# Binder edits at a helical surface of a Leptospirillum YcxB-like protein

The surface covered by the starting binder was largely helical and hydrophobic, with charged and polar residues at its edges. It belongs to a YcxB-like protein domain-containing protein from Leptospirillum, and the sequence used may represent a single domain. The binder was a 64-residue miniprotein whose two helices were joined by an aspartate-rich loop. Nothing was measured at the bench, and all structures and outcomes described here are computational predictions.

Target sequence: MEKERYVLIPDKKGALWSGLFHGSALFMSGILSYEYYGQGHPSVLFYVFFFSFWLALFSGYTSVLNNCLLLTPRSLKSVTTTDKSVILEWKNGDADEIVRKLNFQGGRTILGVWGDTVDKRRVQATIRRNSVTKEQFTKLLKELEGIRDSEKSKN

Starting binder: SPALELKADVVLAALAIYFDVQANGFGYADDDDDDDDDDDDADEAEKAYAILFFPILFYVLFSP

The two are predicted to dock like this:
């Protein structure tokens, strides 16, 4: 049984561009919500911009601080693959092992990995492509595919 | 106010794009075999959207 451990590094370029993208949405919605609030009565547009502001704030926190910069306690520290499982180590010291229903989906910027632990908790992690080398990313994808396909052939 | 309503229309269009990008994400897992091996920096999509949105932000900040 071989283990391969992938330690993530911050994606500073992704943090910059993601920060500008989310920041622009945050400020646009915030400014408009403030301007419509000042009209002295509730309007549909105030609520649209108000809730858009909070959604952009949450999305920006998740993208920039948690996923790109890896600065939160629930940021992913490392991913370890085995023959049958994926181990997610978090920066707060906790670890989760995906043993069932492993799946993943990736784009050009992120790779999503999810599945169930032995005690049937659903866990999910996001890996920025720039948080590992290109060679590591390619190898990790092949290992994830192998683990997923091994589970399917067993059932 | 007509000026405020115009700003609201522009920002609503921008936010519709912002949330659509967030909801659709990037599909990677099943179509990568046709990639032409040009190294796309992993942040190219986010960069493009940031460049699009920044001028709209300036319009909102500085329009009367």
């Amino acid at each position: 049984m071989e283990k391969e451990r992938y330690v993530l590094i911050p994606d500073k370029k992704g943090a910059l561009w993601s920060g500008l993208f989310h920041g622009s949405a945050l400020f646009m919605s915030g400014i408009l919500s403030y301007e419509y609030y000042g009209q002295g009565h509730p309007s549909v547009l105030f609520y649209v911009f108000f809730f858009s502001f909070w959604l952009a704030l949450f999305s920006g926190y998740t993208s920039v601080l948690n996923n790109c910069l890896l600065l939160t306690p629930r940021s992913l520290k490392s991913v370890t693959t085995t023959d049958k499982s994926v181990i997610l180590e978090w920066k707060n010291g906790d670890a989760d092992e995906i043993v069932r229903k492993l799946n993943f989906q990736g784009g050009r910027t992120i790779l999503g990995v999810w599945g169930d632990t032995v005690d049937k908790r659903r866990v999910q992690a996001t890996i920025r492509r720039n948080s590992v080398t290109k060679e590591q990313f390619t190898k990790l994808l092949k290992e994830l595919e192998g683990i997923r396909d091994s589970e399917k052939s067993k059932n | 106010s007509p000026a405020l309503e115009l700003k609201a229309d522009v920002v609503l269009a921008a936010l519709a794009i912002y949330f659509d990008v967030q909801a659709n994400g990037f599909g990677y897992a099943d179509d990568d075999d046709d990639d032409d091996d040009d190294d796309d920096d992993a942040d190219e999509a986010e960069k493009a959207y940031a460049i699009l949105f920044f001028p709209i932000l300036f319009y909102v900040l500085f329009s009367p």

The binder's first helix ran from target E35 and Y36, past F49, to F21 and H22. Its second helix extended from target K13 and W17 towards M28 and I31. Each candidate was compared with the parent sequence, meaning the best design up to that point.

## The helical faces and the connecting loop

The first candidate carried A50M in the binder's second helix and was predicted to bind worse. The alanine had rested against target L20 and F21, and methionine reached W17 and S24 as well. However, the salt bridge from binder E46 to target R128 disappeared, along with the contacts of binder A42 and D43. The longer side chain may have displaced the beginning of the helix.

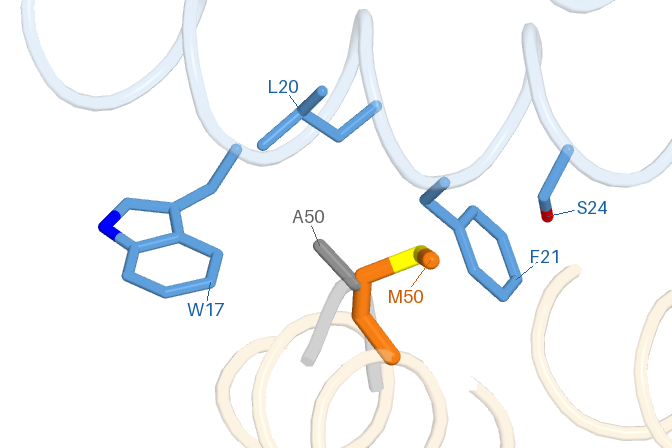
Binder edit A50M beside target W17, L20, F21 and S24, with the old side chain in gray, the new one in orange and target residues in blue. In every panel, a dashed line is a polar contact in that particular model; a bond that most other predictions lack is treated as absent in the text.

With L12W in the first helix and Y28R in the loop, predicted binding was much weaker. Binder L12 had lain against target F49, whereas Y28 only grazed target G107 and R108. The candidate could not be placed reliably on the target. Tryptophan may have been too bulky, or arginine repelled by target R108, but the two effects could not be separated.

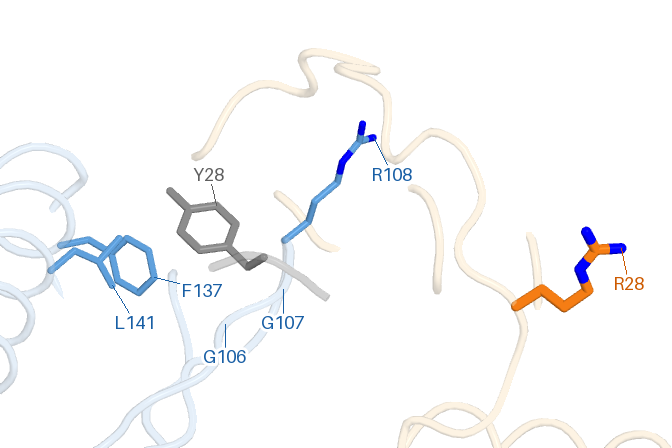
Y28R, superposed on the parent pose, with target G106, G107, R108, F137 and L141.

Q22L in the first helix, paired with F54H in the second, greatly reduced predicted binding. Both original residues were peripheral, binder Q22 lying near target F21, H22 and S59, and binder F54 near target L20 and S24. No dependable complex emerged, and such faint original contacts did not explain why.

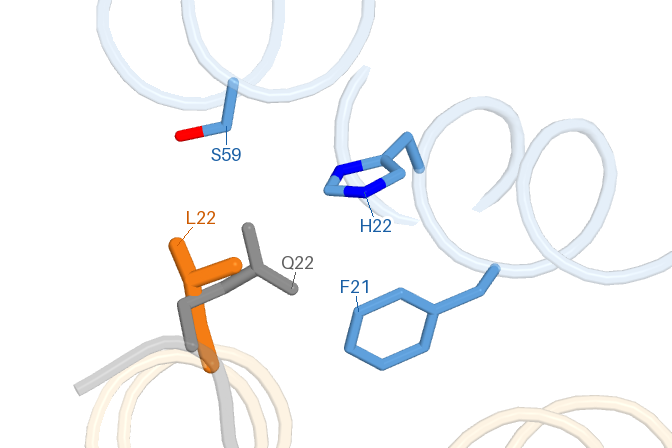
Q22L near target F21, H22 and S59.

The candidate combining L15K in the first helix with Y28F in the loop was predicted to bind far worse. Binder L15 had sat against target A25 and F49, and no credible binding arrangement was found after the change. Placing a charge on this nonpolar patch seemed a likelier cause than removing a hydroxyl from the loosely engaged Y28, although neither edit was tested alone.

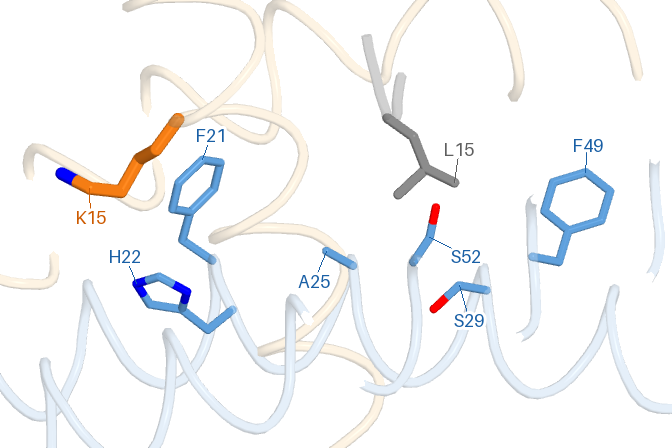
L15K, superposed on the parent pose, with target F21, H22, A25, S29, F49 and S52.

Predicted binding also fell sharply with E5Y in the first helix and D41E in the second. Binder E5 had only brushed target Y36, and binder D41 had no consistent partner. The candidate's position on the target was uncertain, a result that the original contacts did not account for.

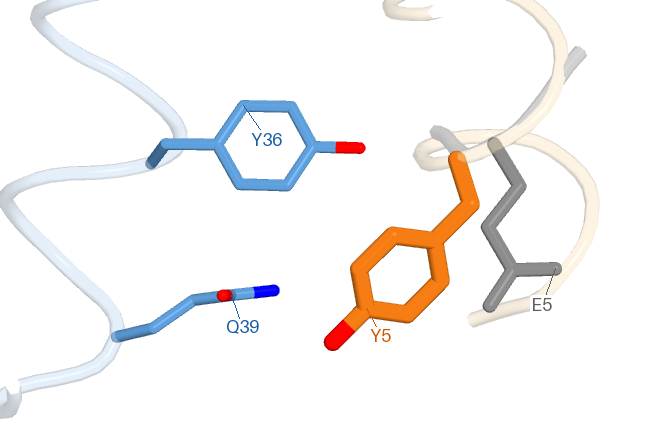
E5Y, superposed on the parent pose, with target Y36 and Q39.

The loop edit Y28L, made alone, left predicted binding essentially unchanged, and the parent sequence was retained. A marginal contact with target G107 and R108 gave way to an equally marginal one with Q105. Binder F26 gained contact with target I110, while binder A42 lost target T109. In this background, the tyrosine apparently contributed little.

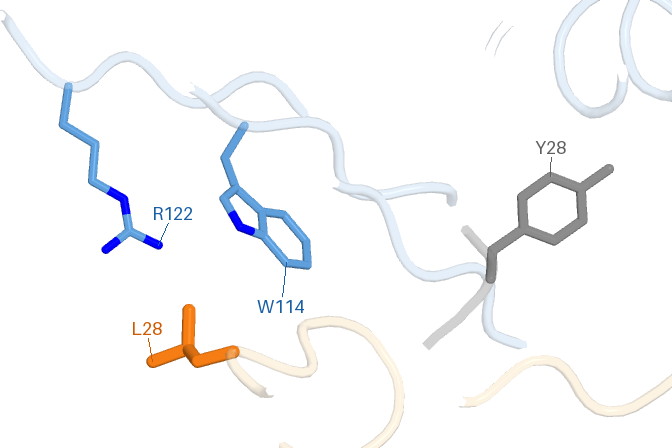
Y28L with target W114 and R122, the old binder being superposed on the new pose.

When Y28Q was combined with F53E in the second helix, predicted binding was much weaker. Binder F53 had nestled among target F21, S24 and M28, and the edited binder had no well-defined placement. Given the tolerance of leucine at position 28, the more plausible cause was the replacement of an aromatic ring by a carboxylate, which is costly to bury. The pairing left this unproven.

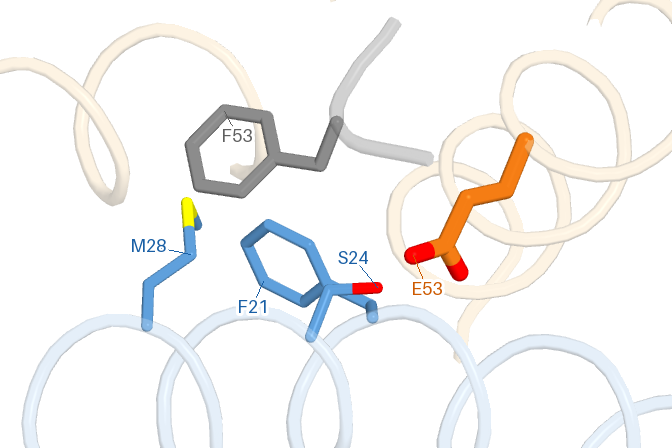
F53E, superposed on the parent pose, with target F21, S24 and M28.

F54I and L61E, both in the second helix, gave a candidate predicted to bind far worse. Binder F54 had been at the fringe of the interface, while L61 lay against target I31. No reliable complex was obtained. Glutamate would be a poor partner for that isoleucine, though the edit at position 54 may also have contributed.

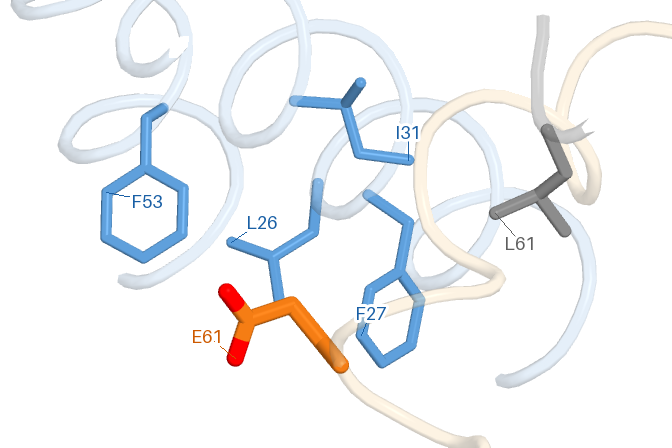
L61E, superposed on the parent pose, with target L26, F27, I31 and F53.

## The first helix, from target E35 to M28

The single edit K7L strongly reduced predicted binding. Binder K7 had formed a salt bridge with target E35, which leucine cannot make, and the binder no longer adopted a convincing pose. This suggested that the charge pair helped to position the first helix.

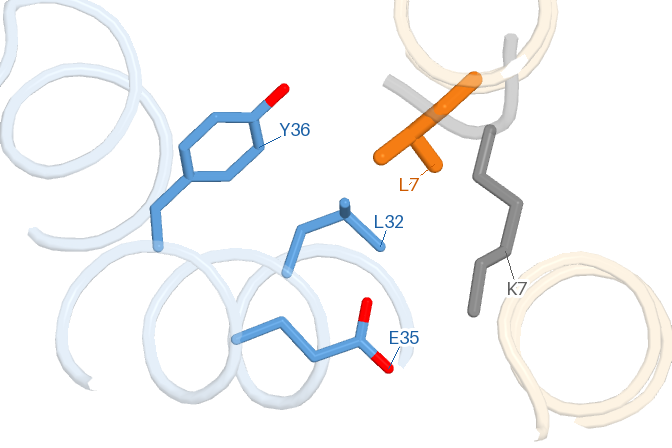
K7L, superposed on the parent pose, with target L32, E35 and Y36.

For A14V, predicted binding was weaker. Valine kept the alanine's contact with target M28, but the second helix rearranged its contacts: binder E46 lost its salt bridge to target R128, binder D43 left target K13, and binder A50 moved from target L20 to W17. As with A50M, enlarging an alanine may have altered how the whole binder was seated.

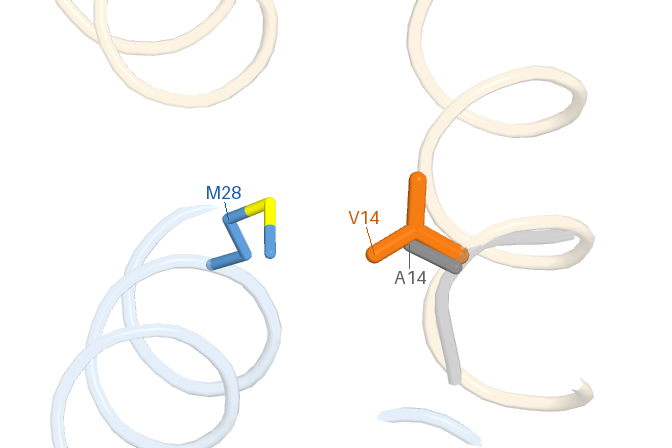
A14V beside target M28.

The L4I candidate was predicted to bind much worse. Binder L4 had leaned against target E35 and Y36, and with isoleucine the complex could not be modelled with confidence. The two residues have the same size, so branching nearer the backbone may have spoiled the fit or the helix, but the contacts did not explain so large an effect.

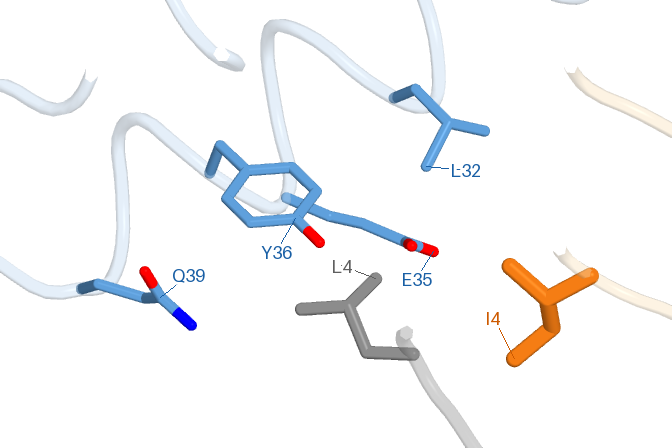
L4I, superposed on the parent pose, with target L32, E35, Y36 and Q39.

## The acidic loop and the beginning of the second helix

D34P in the loop and D43Y in the second helix together improved predicted binding. Binder D43 had contacted only target K13. The tyrosine spread across target D11, K13, G14, W17 and N130, hydrogen bonding to D11 and N130, so that both its ring and its hydroxyl found partners. Binder L15 and F53 lost contact with target A25 and M28, respectively. Position 34 had no consistent target contact before or after, although proline may have stiffened the loop. The contacts pointed to the tyrosine without isolating its effect, and both edits entered the new parent sequence.

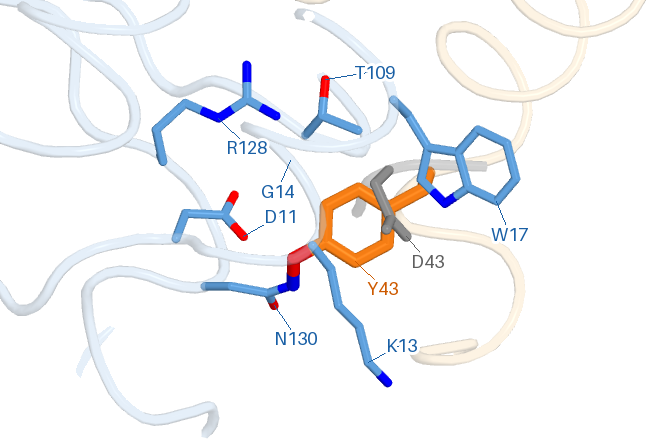
D43Y with target D11, K13, G14, W17, T109, R128 and N130.

Adding the loop edit D32Y gave a candidate that was predicted to bind better. The aspartate had lacked a stable partner, whereas tyrosine settled among target G107, R129, K134, F137, T138 and L141 and hydrogen bonded to T138. Its ring suited the nonpolar F137 and L141, and it appeared to anchor the surrounding loop. Binder G27 and D30 gained backbone hydrogen bonds to the backbones of target I110 and R108, respectively, and binder Y28 met target L111. This candidate became the parent sequence.

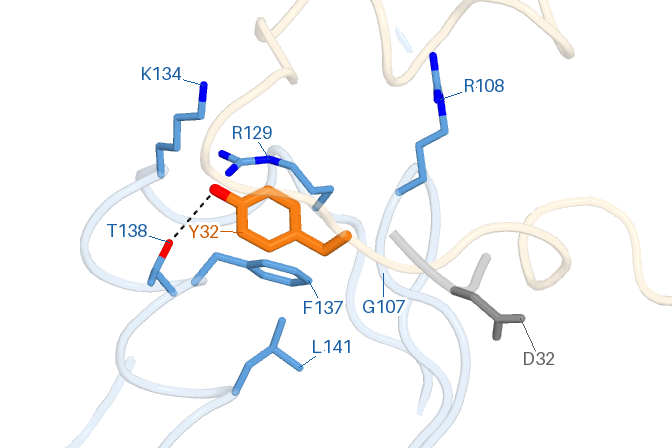
D32Y with target G107, R108, R129, K134, F137, T138 and L141, the old binder being superposed on the new pose.

With E46M in the second helix, predicted binding was greatly reduced. Binder E46 had paired with target R128, while methionine lay against target W17, S18 and F21. In the loop, binder G27 lost its hydrogen bond to target I110, and binder Y28 lost both its contact with target L111 and its hydrogen bond to T126. The added nonpolar contacts apparently could not replace a salt bridge that may also have kept the loop aligned.

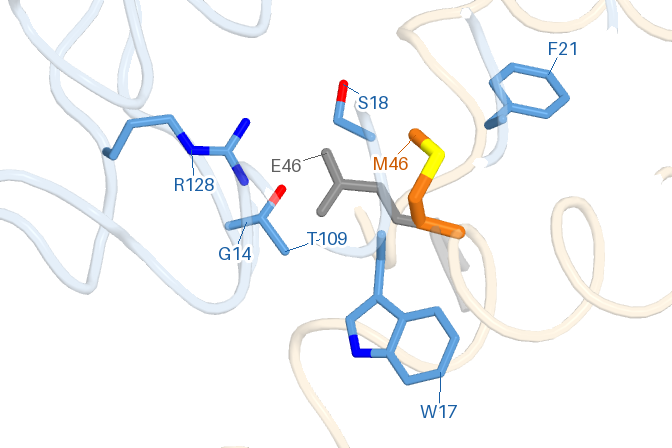
E46M with target G14, W17, S18, F21, T109 and R128.

## The second helix at target W17 and the acidic residues preceding it

The candidate with D39E and A50S, both in the second helix, was predicted to bind worse. Binder position 39 kept its backbone hydrogen bond to target N130. Serine retained the alanine's contact with target W17 and added hydrogen bonds to the backbone of target W17 and F21. Binder D37 gained a salt bridge to target R129, but binder G27 and Y28 lost their links to target I110, L111 and T126. Those losses may have outweighed the new polar contacts.

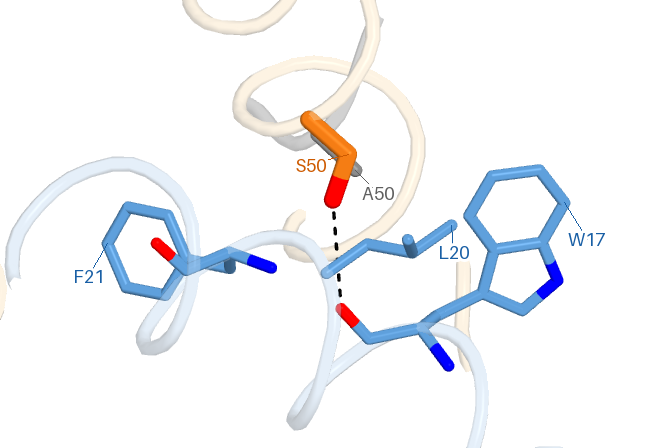
A50S, from the candidate also carrying D39E, with target W17, L20 and F21.

Pairing A50S with D41V, near the beginning of the same helix, weakened predicted binding. The backbone hydrogen bond from binder D41 to target R108 was replaced by simple contact between valine and that arginine. Serine made the same hydrogen bonds as before and also touched target L20. Although binder D36 formed a salt bridge with target R108, binder Y28 again lost target L111 and T126, and binder Y32 lost target R129.

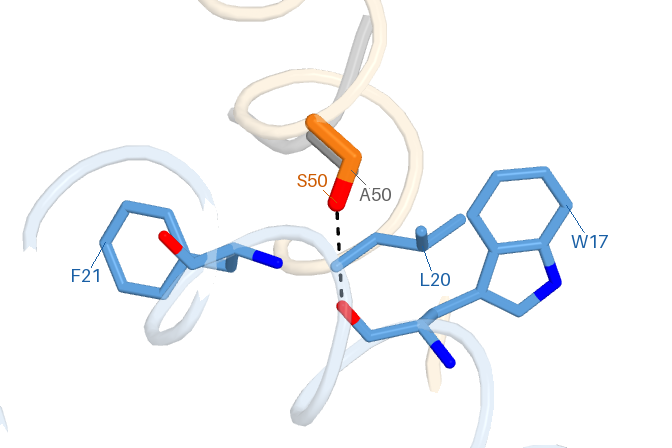
A50S, from the candidate also carrying D41V, with target W17, L20 and F21.

Predicted binding was likewise reduced when A50S accompanied the loop edit D30K. Binder D30 had rested against target R108, joined to it by a hydrogen bond between backbones. Lysine only skimmed target G106, G107 and R108, perhaps because of charge repulsion. Serine again bonded to the backbone of target W17 and F21, while binder G27 and Y28 lost contacts with target I110 and L111. Every candidate containing A50S thus lost loop contacts, which cast suspicion on the serine, but it was never tested alone.

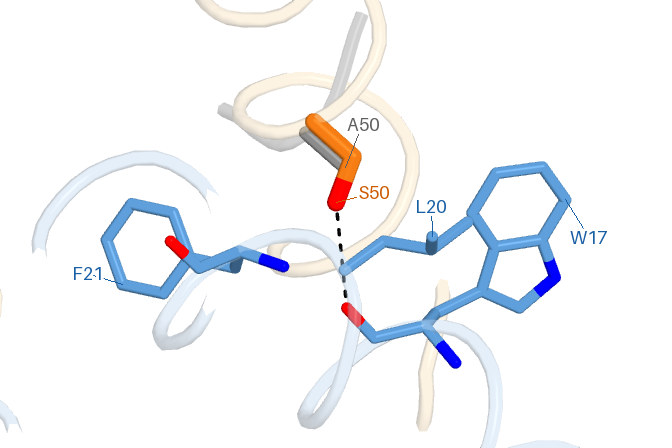
A50S, from the candidate also carrying D30K, with target W17, L20 and F21.

## The complete interface

The best design carried D32Y, D34P and D43Y. It was predicted to bind far better than the starting binder, and its interface was modelled with confidence.

Final binder: SPALELKADVVLAALAIYFDVQANGFGYADDYDPDDDDDDDAYEAEKAYAILFFPILFYVLFSP

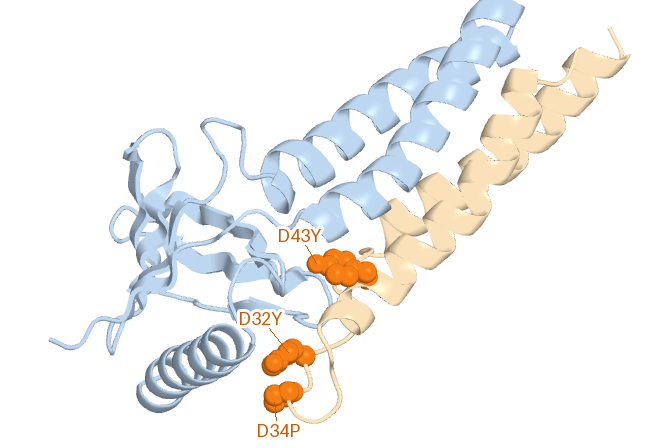
The final complex, with the target in pale blue, the binder in pale orange and the side chains that differ from the start shown as orange spheres.

The predictions favored a nonpolar binder face over the target's helices. Binder L12 and L15 met target F49, Y18 and F53 met target F21, and L57 and L61 covered target M28 and I31, respectively. Candidates placing a charge at binder position 15, 53 or 61 were all predicted to bind much worse, although each carried a second edit. Fit also appeared to matter, since leucine was preferred to isoleucine at position 4, and alanine to the alternatives tried at positions 14 and 50.

At the edges, the predictions favored a positive side chain at binder position 7, opposite target E35, and a negative one at position 46, opposite target R128. Nonpolar replacements at either position greatly weakened predicted binding. Tyrosine offered both ring contact and hydrogen bonding at binder position 32, beside target F137 and T138, and at position 43, beside target W17 and N130, where it arrived together with D34P. Finally, the predictions favored keeping binder G27, Y28 and D30 against target residues R108 to G112, and avoiding edits that added local contacts while loosening this loop.